Student: My target is a DUF1330 domain-containing protein from Alphaproteobacteria, and my binder is a nanobody. I number both sequentially along the chains shown.
Target sequence: MFHMLTCFDLKPGTEIGAFRSSYSDFVKYMQSINLVEGTGPIGERQSDTAMDTDGERDHSFFVIMSFKDRAQVDEAVALLYAHDGPSEVAHKAVYWKVENPVFICWQDLD
Starting binder sequence: EVQLVESGGGLVQAGGSLRLSCVASGITISNDWMAWYRQPPGNERDWVATIFFDKTLSADSVKGRFTVSRDNAKNTLYLQMNSLEPEDTATYYCWDYDNDIWGQGTLVTVSS

In silico complex, binder last:
Amino acid sequence: MFHMLTCFDLKPGTEIGAFRSSYSDFVKYMQSINLVEGTGPIGERQSDTAMDTDGERDHSFFVIMSFKDRAQVDEAVALLYAHDGPSEVAHKAVYWKVENPVFICWQDLD
Amino acid sequence: EVQLVESGGGLVQAGGSLRLSCVASGITISNDWMAWYRQPPGNERDWVATIFFDKTLSADSVKGRFTVSRDNAKNTLYLQMNSLEPEDTATYYCWDYDNDIWGQGTLVTVSS
């Protein structure tokens, strides 16, 4: 599988519950058109633990979106970059709630 | 006041090149999700290319010919257009998706 970690903050005045709702709608729509396989839970950073060693990022929230393979993620990105149709409405509802996003992508090793 | 201003359009012969600029004022466009669109005469606005951070993607119709780039120090988005064809004739717009701001457009005319 192919995975994308999103590290993000919320824009001022945005509640995590509103983001969660919009994110769920976006993932469900993209699953319905076979452009996303699934998602992990939305997580909150625990920076005061001994294993949180990254001094470079200070994002509060994290989520992993998963895709069947590289081809599926490439098609999903192409759709979103064209800013067309229902995927744009659902994506805008997510993207306009986040601040300072960082994306890290990997594919499972065989 | 927040605005995007396109420039660099004009008349060019087929096979030629142009570089469009989109200068932002009142906002900083560093890392923003930005795109170029074009509207051919009498047609709807079509997606051309997108930049997000340093990652880019172009429409199949322009892939390999057009390159989007950004100069953060100049707060400017660029579209380098090579191997121009008459079908590329359109008004070209830049869009900042993060701020939902469109420029006024710059006309590109490609003669055969």
Where does the binder sit?

Tutor: Mostly on the target's helical residues Val77 to Ala82 and Glu88 to Trp96, with His83, Pro101 and Phe103 alongside. It is a largely greasy, aromatic surface with some polar groups. In the starting design, the binder's Trp33, Thr50, Phe52 and Leu57 cover much of it, centred on the target's Tyr81 and Tyr95. Framework residues Tyr37 and Trp47 reach the 81–82 stretch, while Trp95, Tyr97, Asp98 and Asp100 of CDR3 cover His83 and the 88–96 helix. Everything here, poses and verdicts alike, comes from structure prediction rather than experiment, so whether any design really binds is unknown.

Student: I'll start in CDR2, with serine in place of Thr50. The threonine lies against the target's Tyr81 and its side chain hydrogen-bonds to that residue's backbone. Is the mutation likely to hurt the interaction?

Tutor: No, it is predicted to help, so Ser50 is carried forward. The serine still rests on Tyr81, though the hydrogen bond is not seen in this model. Serine is slightly smaller and keeps the hydroxyl, but the contacts don't explain the gain.

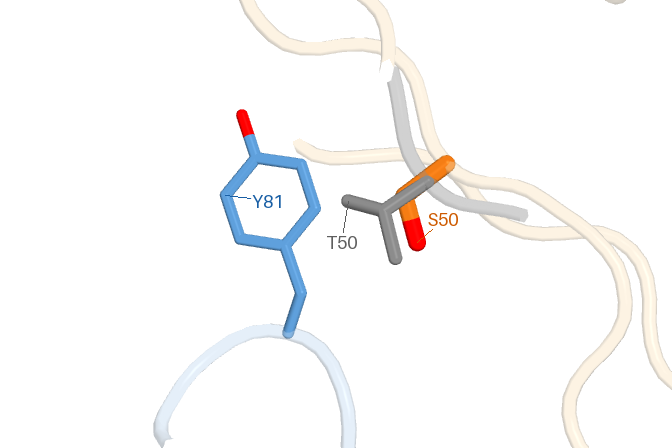
Serine in place of Thr50, with the old side chain in gray, the new one in orange and the target's Tyr81 in blue. Dashes in these pictures mark polar contacts in a single prediction; the description keeps to bonds found in a majority of the models.

Student: Now CDR3, with methionine in place of Asp98. The aspartate touches the target's Tyr95 and hydrogen-bonds to it. Would ordering this give me a better binder than I have now?

Tutor: No, a far worse binder is expected, and the running best stays as it is. The model no longer places the methionine reliably. A likely reason is that methionine's side chain can't replace the aspartate's hydrogen bond to Tyr95, at least with the rest of this loop unchanged.

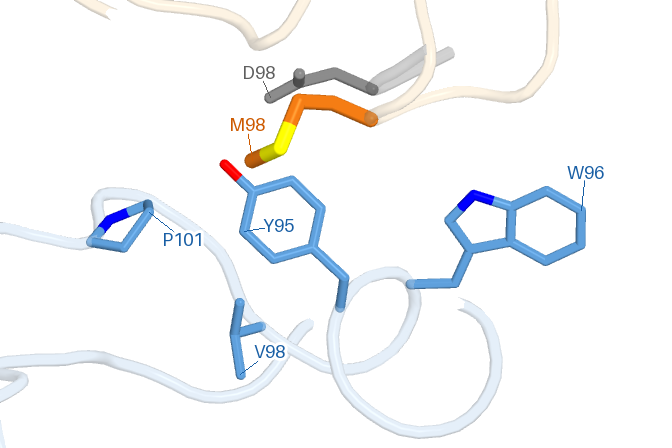
Methionine in place of Asp98, shown with the target's Tyr95, Trp96, Val98 and Pro101.

Student: Next, three mutations together: tyrosine in place of Ser50, leucine in place of Asp98 and leucine in place of Asp100. Ser50 rests on the target's Tyr81, Asp98 bonds to Tyr95, and Asp100 lies against Trp96. Does this design have better affinity for the target than the running best?

Tutor: No, much poorer affinity is predicted, and none of the three is kept. No dependable placement emerges for any of the new side chains. The set trades small or charged groups for bulkier ones and removes two negative charges, which may be too much change at once, but the design can't say which mutation matters most.

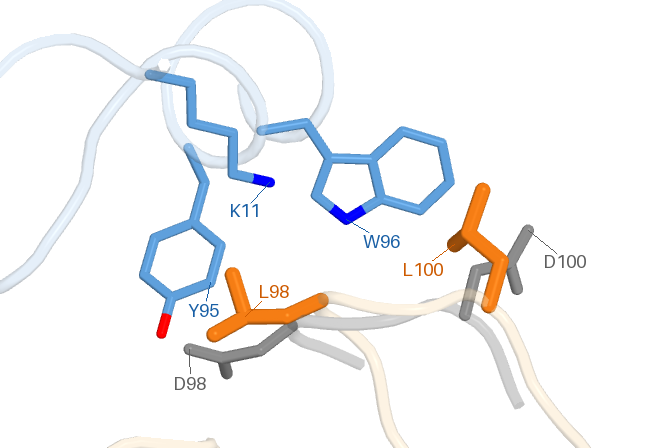
Leucine in place of Asp98 and of Asp100, laid onto the earlier design's pose, with the target's Lys11, Tyr95 and Trp96.

Student: What about leucine in place of Trp33, serine in place of Tyr97 and isoleucine in place of Asp100? Trp33, in CDR1, covers the target's Leu80, Tyr81, His83, His91 and Tyr95 and hydrogen-bonds to His83. Tyr97 spans His83, Glu88, His91, Lys92, Tyr95 and Trp96, with hydrogen bonds to Glu88 and His91 and one from its backbone to Trp96. Asp100 rests on Trp96. Is the combination likely to hurt the interaction?

Tutor: Yes, it is predicted to hurt it badly, so the running best is unchanged. The new side chains have no trustworthy position. Two large aromatic residues vanish together, which probably strips away much of the contact surface, though the three effects can't be separated.

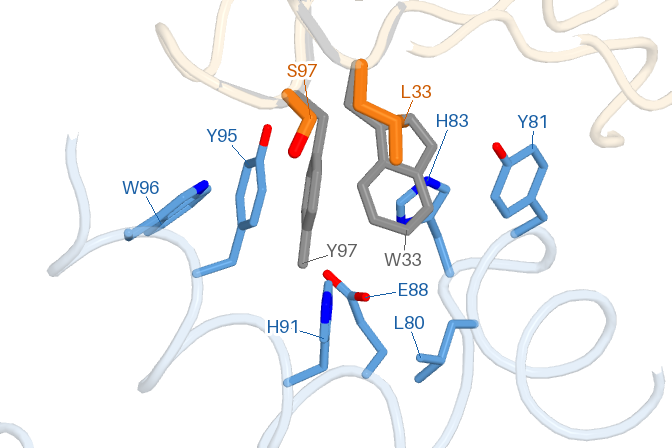
Serine in place of Tyr97 and leucine in place of Trp33, laid onto the earlier design's pose, with target residues including Tyr81, His83, His91 and Tyr95.

Student: Then asparagine in place of Asp98, together with tryptophan in place of Asp100. The first aspartate bonds to the target's Tyr95; the second sits against Trp96. Would ordering this pair give me a better binder?

Tutor: No, the prediction is a far worse binder, and both aspartates stay. Neither replacement is placed with confidence. Tryptophan is much larger than aspartate and may not fit the space at 100, but the asparagine could share the blame.

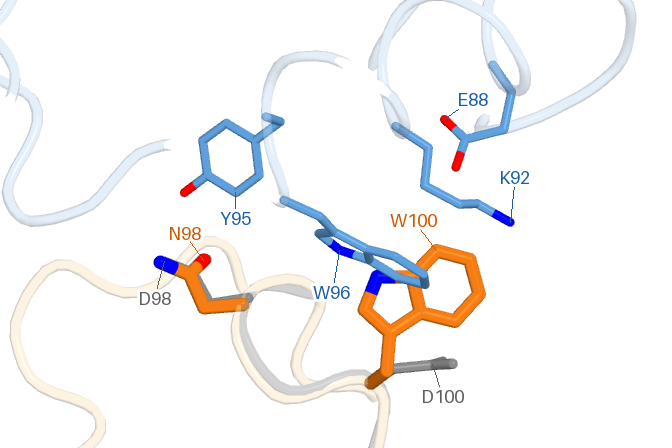
Tryptophan in place of Asp100 and asparagine in place of Asp98, laid onto the earlier design's pose, with the target's Glu88, Lys92, Tyr95 and Trp96.

Student: Another triple: aspartate in place of Phe52, leucine in place of Lys55 and isoleucine in place of Tyr97. Phe52 lies on the target's Tyr95 and Phe103, Lys55 hardly reaches Tyr81, and Tyr97 makes the broad set of contacts I described. Does this improve on the affinity of the running best?

Tutor: No, affinity is expected to be much poorer, and nothing is carried forward. The model gives no firm position for the new residues. A charged aspartate is a poor substitute for phenylalanine beside aromatic target residues, and isoleucine can't make Tyr97's side-chain hydrogen bonds. Either loss might contribute.

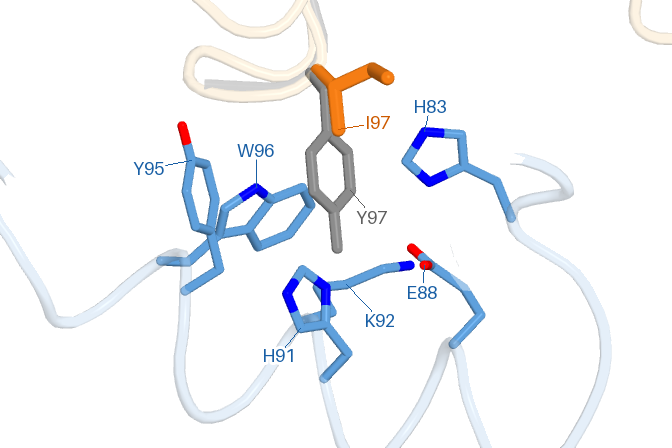
Isoleucine in place of Tyr97, laid onto the earlier design's pose, with target residues including Glu88, His91, Tyr95 and Trp96.

Student: Let me isolate position 100, with serine in place of Asp100. The aspartate's one listed contact is with the target's Trp96. Is this likely to hurt?

Tutor: Yes, badly, according to the prediction, so Asp100 remains. The serine has no reliable placement. Serine is smaller and lacks the negative charge, and the charge may matter here, but a single contact with Trp96 doesn't account for so large a drop.

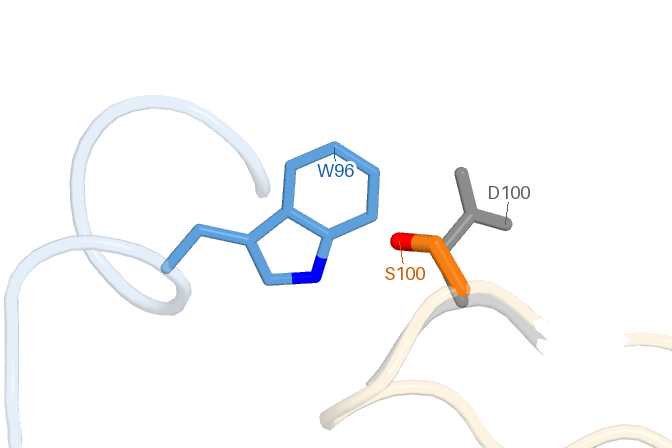
Serine in place of Asp100, laid onto the earlier design's pose, with the target's Trp96.

Student: Now two neighbours together: serine in place of Tyr97 and methionine in place of Asp98. Tyr97 still spans the target's helix from Glu88 to Trp96 and touches His83, and Asp98 still bonds to Tyr95. Would I get a better binder?

Tutor: Yes, a better binder is predicted, and both mutations are carried forward. Ser97 now rests on Tyr95 and hydrogen-bonds to it, keeping the backbone bond to Trp96, while Met98 lies against Tyr95 and Trp96. Nearby, Phe52 shifts from Tyr95 to Tyr81, Phe53 gains Pro101, and Tyr37 bonds to the backbone of His83; Trp33 loses Leu80 and its bond to His83. Perhaps Ser97 takes over the polar link to Tyr95, freeing position 98 for a greasy side chain. Methionine alone fares far worse beside Tyr97, so the gain belongs to the pair.

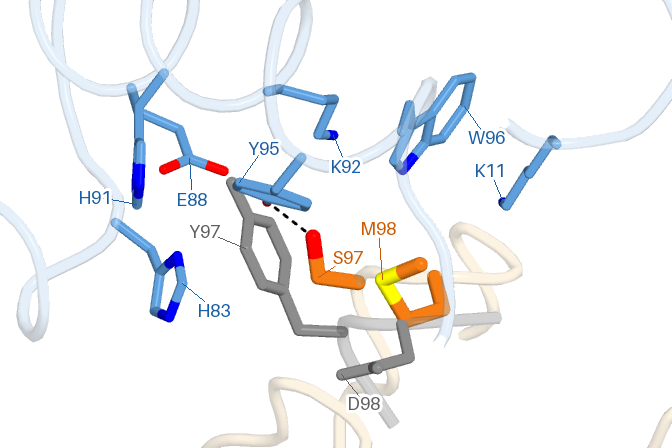
Serine in place of Tyr97 and methionine in place of Asp98, with target residues including Glu88, His91, Tyr95 and Trp96.

Student: Suppose leucine goes in at three places, replacing Ser50, Phe52 and Ser97. Ser50 touches the target's Tyr81 and bonds to its backbone, Phe52 covers Tyr81 and Phe103, and Ser97 holds Tyr95 and Trp96. Is affinity better than the running best's?

Tutor: No, the predicted affinity is much poorer, and the running best stands. None of the leucines settles into a dependable position. Leucine's side chain can't hydrogen-bond, so the links made by the two serines would be lost, though the phenylalanine's removal may matter as well.

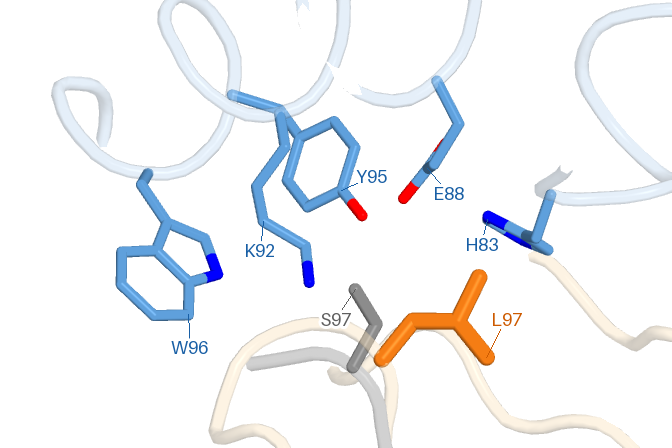
Leucine in place of Ser97, laid onto the earlier design's pose, with the target's His83, Glu88, Lys92, Tyr95 and Trp96.

Student: Next, phenylalanine in place of Trp33, tryptophan in place of Phe52 and serine in place of Thr56. Trp33 covers the target's Tyr81, His83, His91 and Tyr95, Phe52 covers Tyr81 and Phe103, and Thr56 only grazes Tyr81. Is this set likely to hurt the interaction?

Tutor: No, it is predicted to help, and all three are carried forward. Phe33 keeps Tyr81, His83 and Tyr95 but gives up His91. Trp52 now covers Tyr81, His91, Tyr95 and Phe103, and Ser56 remains marginal. Phe53 gains Phe103, while Tyr37 loses its bond to the backbone of His83. The larger aromatic surface at 52 may be what helps, but the three aren't tested separately.

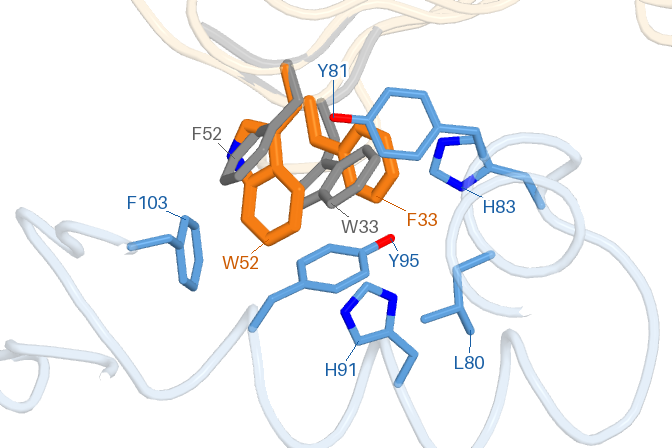
Phenylalanine in place of Trp33 and tryptophan in place of Phe52, with target residues including Tyr81, His91, Tyr95 and Phe103.

Student: How about tyrosine in place of Phe53, arginine in place of Ser56 and alanine in place of Ser97? Phe53 sits on the target's Pro101 and Phe103, Ser56 is marginal, and Ser97 bonds to Tyr95 and, through its backbone, to Trp96. Would this be a better binder?

Tutor: No, a far worse one is predicted, and all three are dropped. Tyr53 bonds to the backbone of the target's Asn100 and touches Pro101, but no longer Phe103. Arg56 adds nothing notable. Ala97 still touches Tyr95, and its backbone bonds to Lys92 instead of Trp96. Trp52 also loses Tyr81 and His91, and Asp100 loses Trp96. Alanine has no hydroxyl to bond Tyr95, a plausible part of the problem, but the mutations come together.

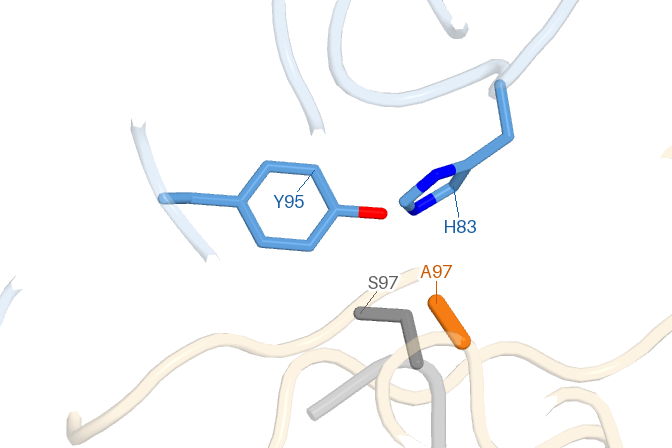
Alanine in place of Ser97, with the target's His83 and Tyr95.

Student: Then position 97 alone, with asparagine in place of Ser97, which bonds to the target's Tyr95 and Trp96. Does that raise the affinity?

Tutor: No, much poorer affinity is predicted, so Ser97 stays. The asparagine has no credible placement. It is polar too, so its greater size may be the trouble with Met98 next door.

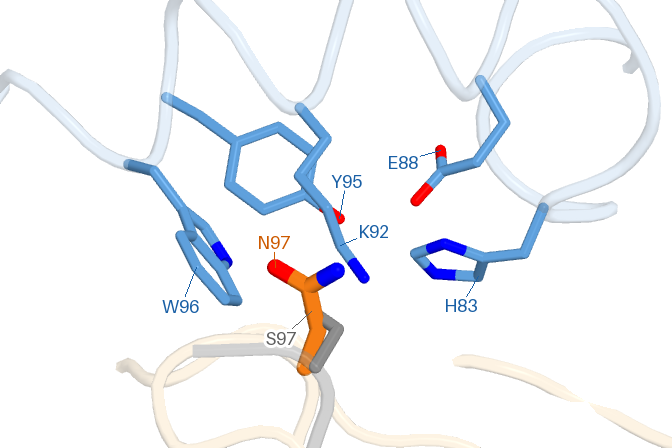
Asparagine in place of Ser97, laid onto the earlier design's pose, with the target's His83, Glu88, Lys92, Tyr95 and Trp96.

Student: In CDR1, asparagine in place of Phe33, which rests on the target's Tyr81, His83 and Tyr95. Is it likely to hurt?

Tutor: Yes, it probably weakens the interaction, by a plain margin rather than a drastic one, and Phe33 stays. Asn33 gains a hydrogen bond to His83 but loses the phenylalanine's other contacts, and Trp52 loses Tyr81. One polar bond seems not to repay the missing aromatic surface.

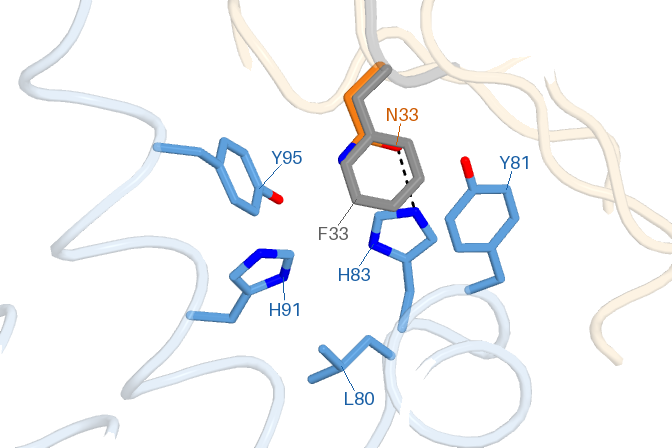
Asparagine in place of Phe33, with the target's Leu80, Tyr81, His83, His91 and Tyr95.

Student: Next, phenylalanine in place of Trp52 together with aspartate in place of Met98. Trp52 covers the target's Tyr81, His91, Tyr95 and Phe103, and Met98 lies on Tyr95. Would ordering this give me a better binder?

Tutor: No, a far worse binder is expected, and neither is kept. Phe52 retains only Tyr81 and Phe103, and Asp98 has just a backbone bond to Trp96. Phe33 gains His91 and Ser97 bonds to Glu88, but Phe53 loses Phe103. Less greasy contact with Tyr95 is a likely factor, though this design doesn't divide the blame.

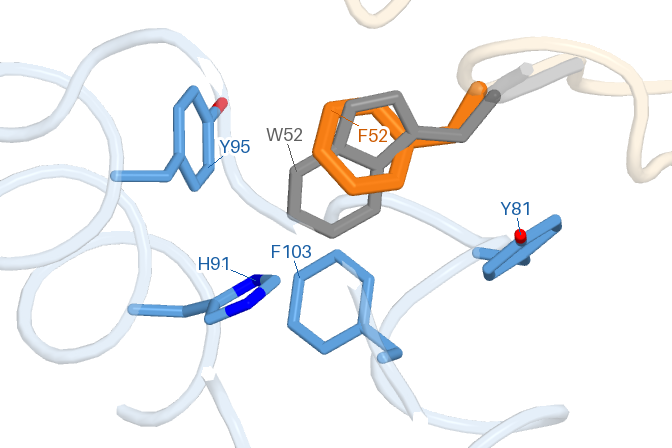
Phenylalanine in place of Trp52, with the target's Tyr81, His91, Tyr95 and Phe103.

Student: So I'd separate them: aspartate in place of Met98 alone, giving up the methionine's contact with the target's Tyr95. Is affinity better than the running best's?

Tutor: No, it is predicted to be much poorer, and Met98 stays. Asp98 now only brushes Trp96. A short, charged side chain probably can't replace methionine's greasy contact once serine is at 97. This mutation is damaging by itself, so the previous result needn't count against Phe52.

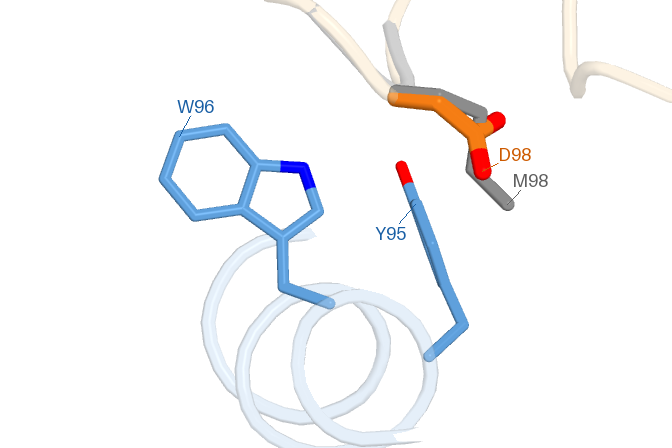
Aspartate in place of Met98, with the target's Tyr95 and Trp96.

Student: Last, alanine in place of Ser50, arginine in place of Lys55 and arginine in place of Leu57. Ser50 touches the target's Tyr81 and bonds to its backbone, Lys55 is marginal, and Leu57 rests on Ala78 and Tyr81. Is this likely to hurt the interaction?

Tutor: Yes, severely, by the prediction, and the running best is unchanged. The new side chains can't be placed with confidence. Charged arginine suits Leu57's greasy contacts poorly, and alanine can't make Ser50's hydrogen bond; the two effects aren't separated.

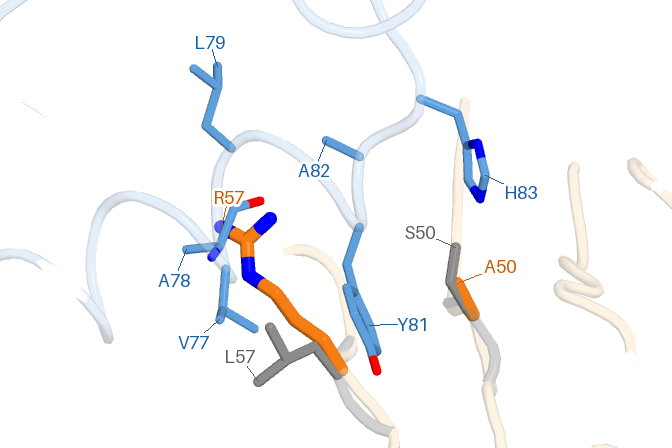
Arginine in place of Leu57 and alanine in place of Ser50, laid onto the earlier design's pose, with target residues including Ala78, Tyr81 and Ala82.

Student: Which design is the overall best?

Tutor: The one carrying Phe33, Ser50, Trp52, Ser56, Ser97 and Met98, predicted to bind far better than the starting design.
Final binder sequence: EVQLVESGGGLVQAGGSLRLSCVASGITISNDFMAWYRQPPGNERDWVASIWFDKSLSADSVKGRFTVSRDNAKNTLYLQMNSLEPEDTATYYCWDSMNDIWGQGTLVTVSS

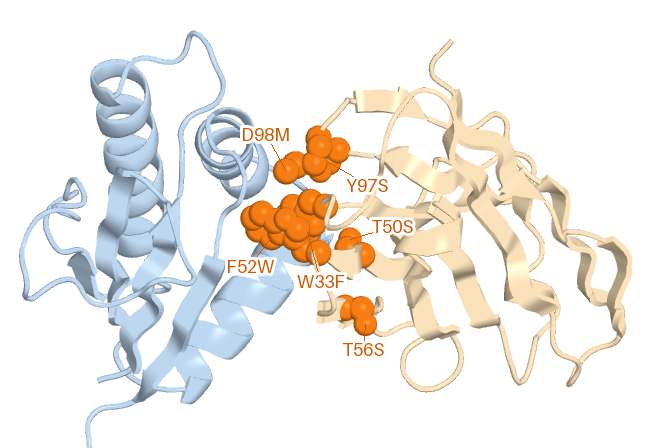
The whole final complex, with the target in pale blue, the binder in pale orange and the side chains that differ from the start as orange spheres.

Student: So what does this target want from a binder?

Tutor: The predictions favor aromatic side chains at 33 and 52, facing the target's Tyr81 and Tyr95; asparagine at 33 is worse on its own. Position 50 appears to want a small hydroxyl residue near Tyr81, and 57 a greasy one, though the failures there come only in combinations. Positions 97 and 98 should be chosen as a pair: serine with methionine is favored, while Tyr97 with Met98, or Ser97 with Asp98, does far worse. Asparagine at 97 is also best avoided beside Met98. Keep Asp100, since serine alone is strongly disfavored and every bulkier replacement sits in a failed combination. Trp47 and Trp95 contact the target throughout but are never varied, so keeping them is simply the cautious choice. Above all, avoid putting charge where the binder meets greasy or aromatic target surface, and avoid losing the polar link to Tyr95.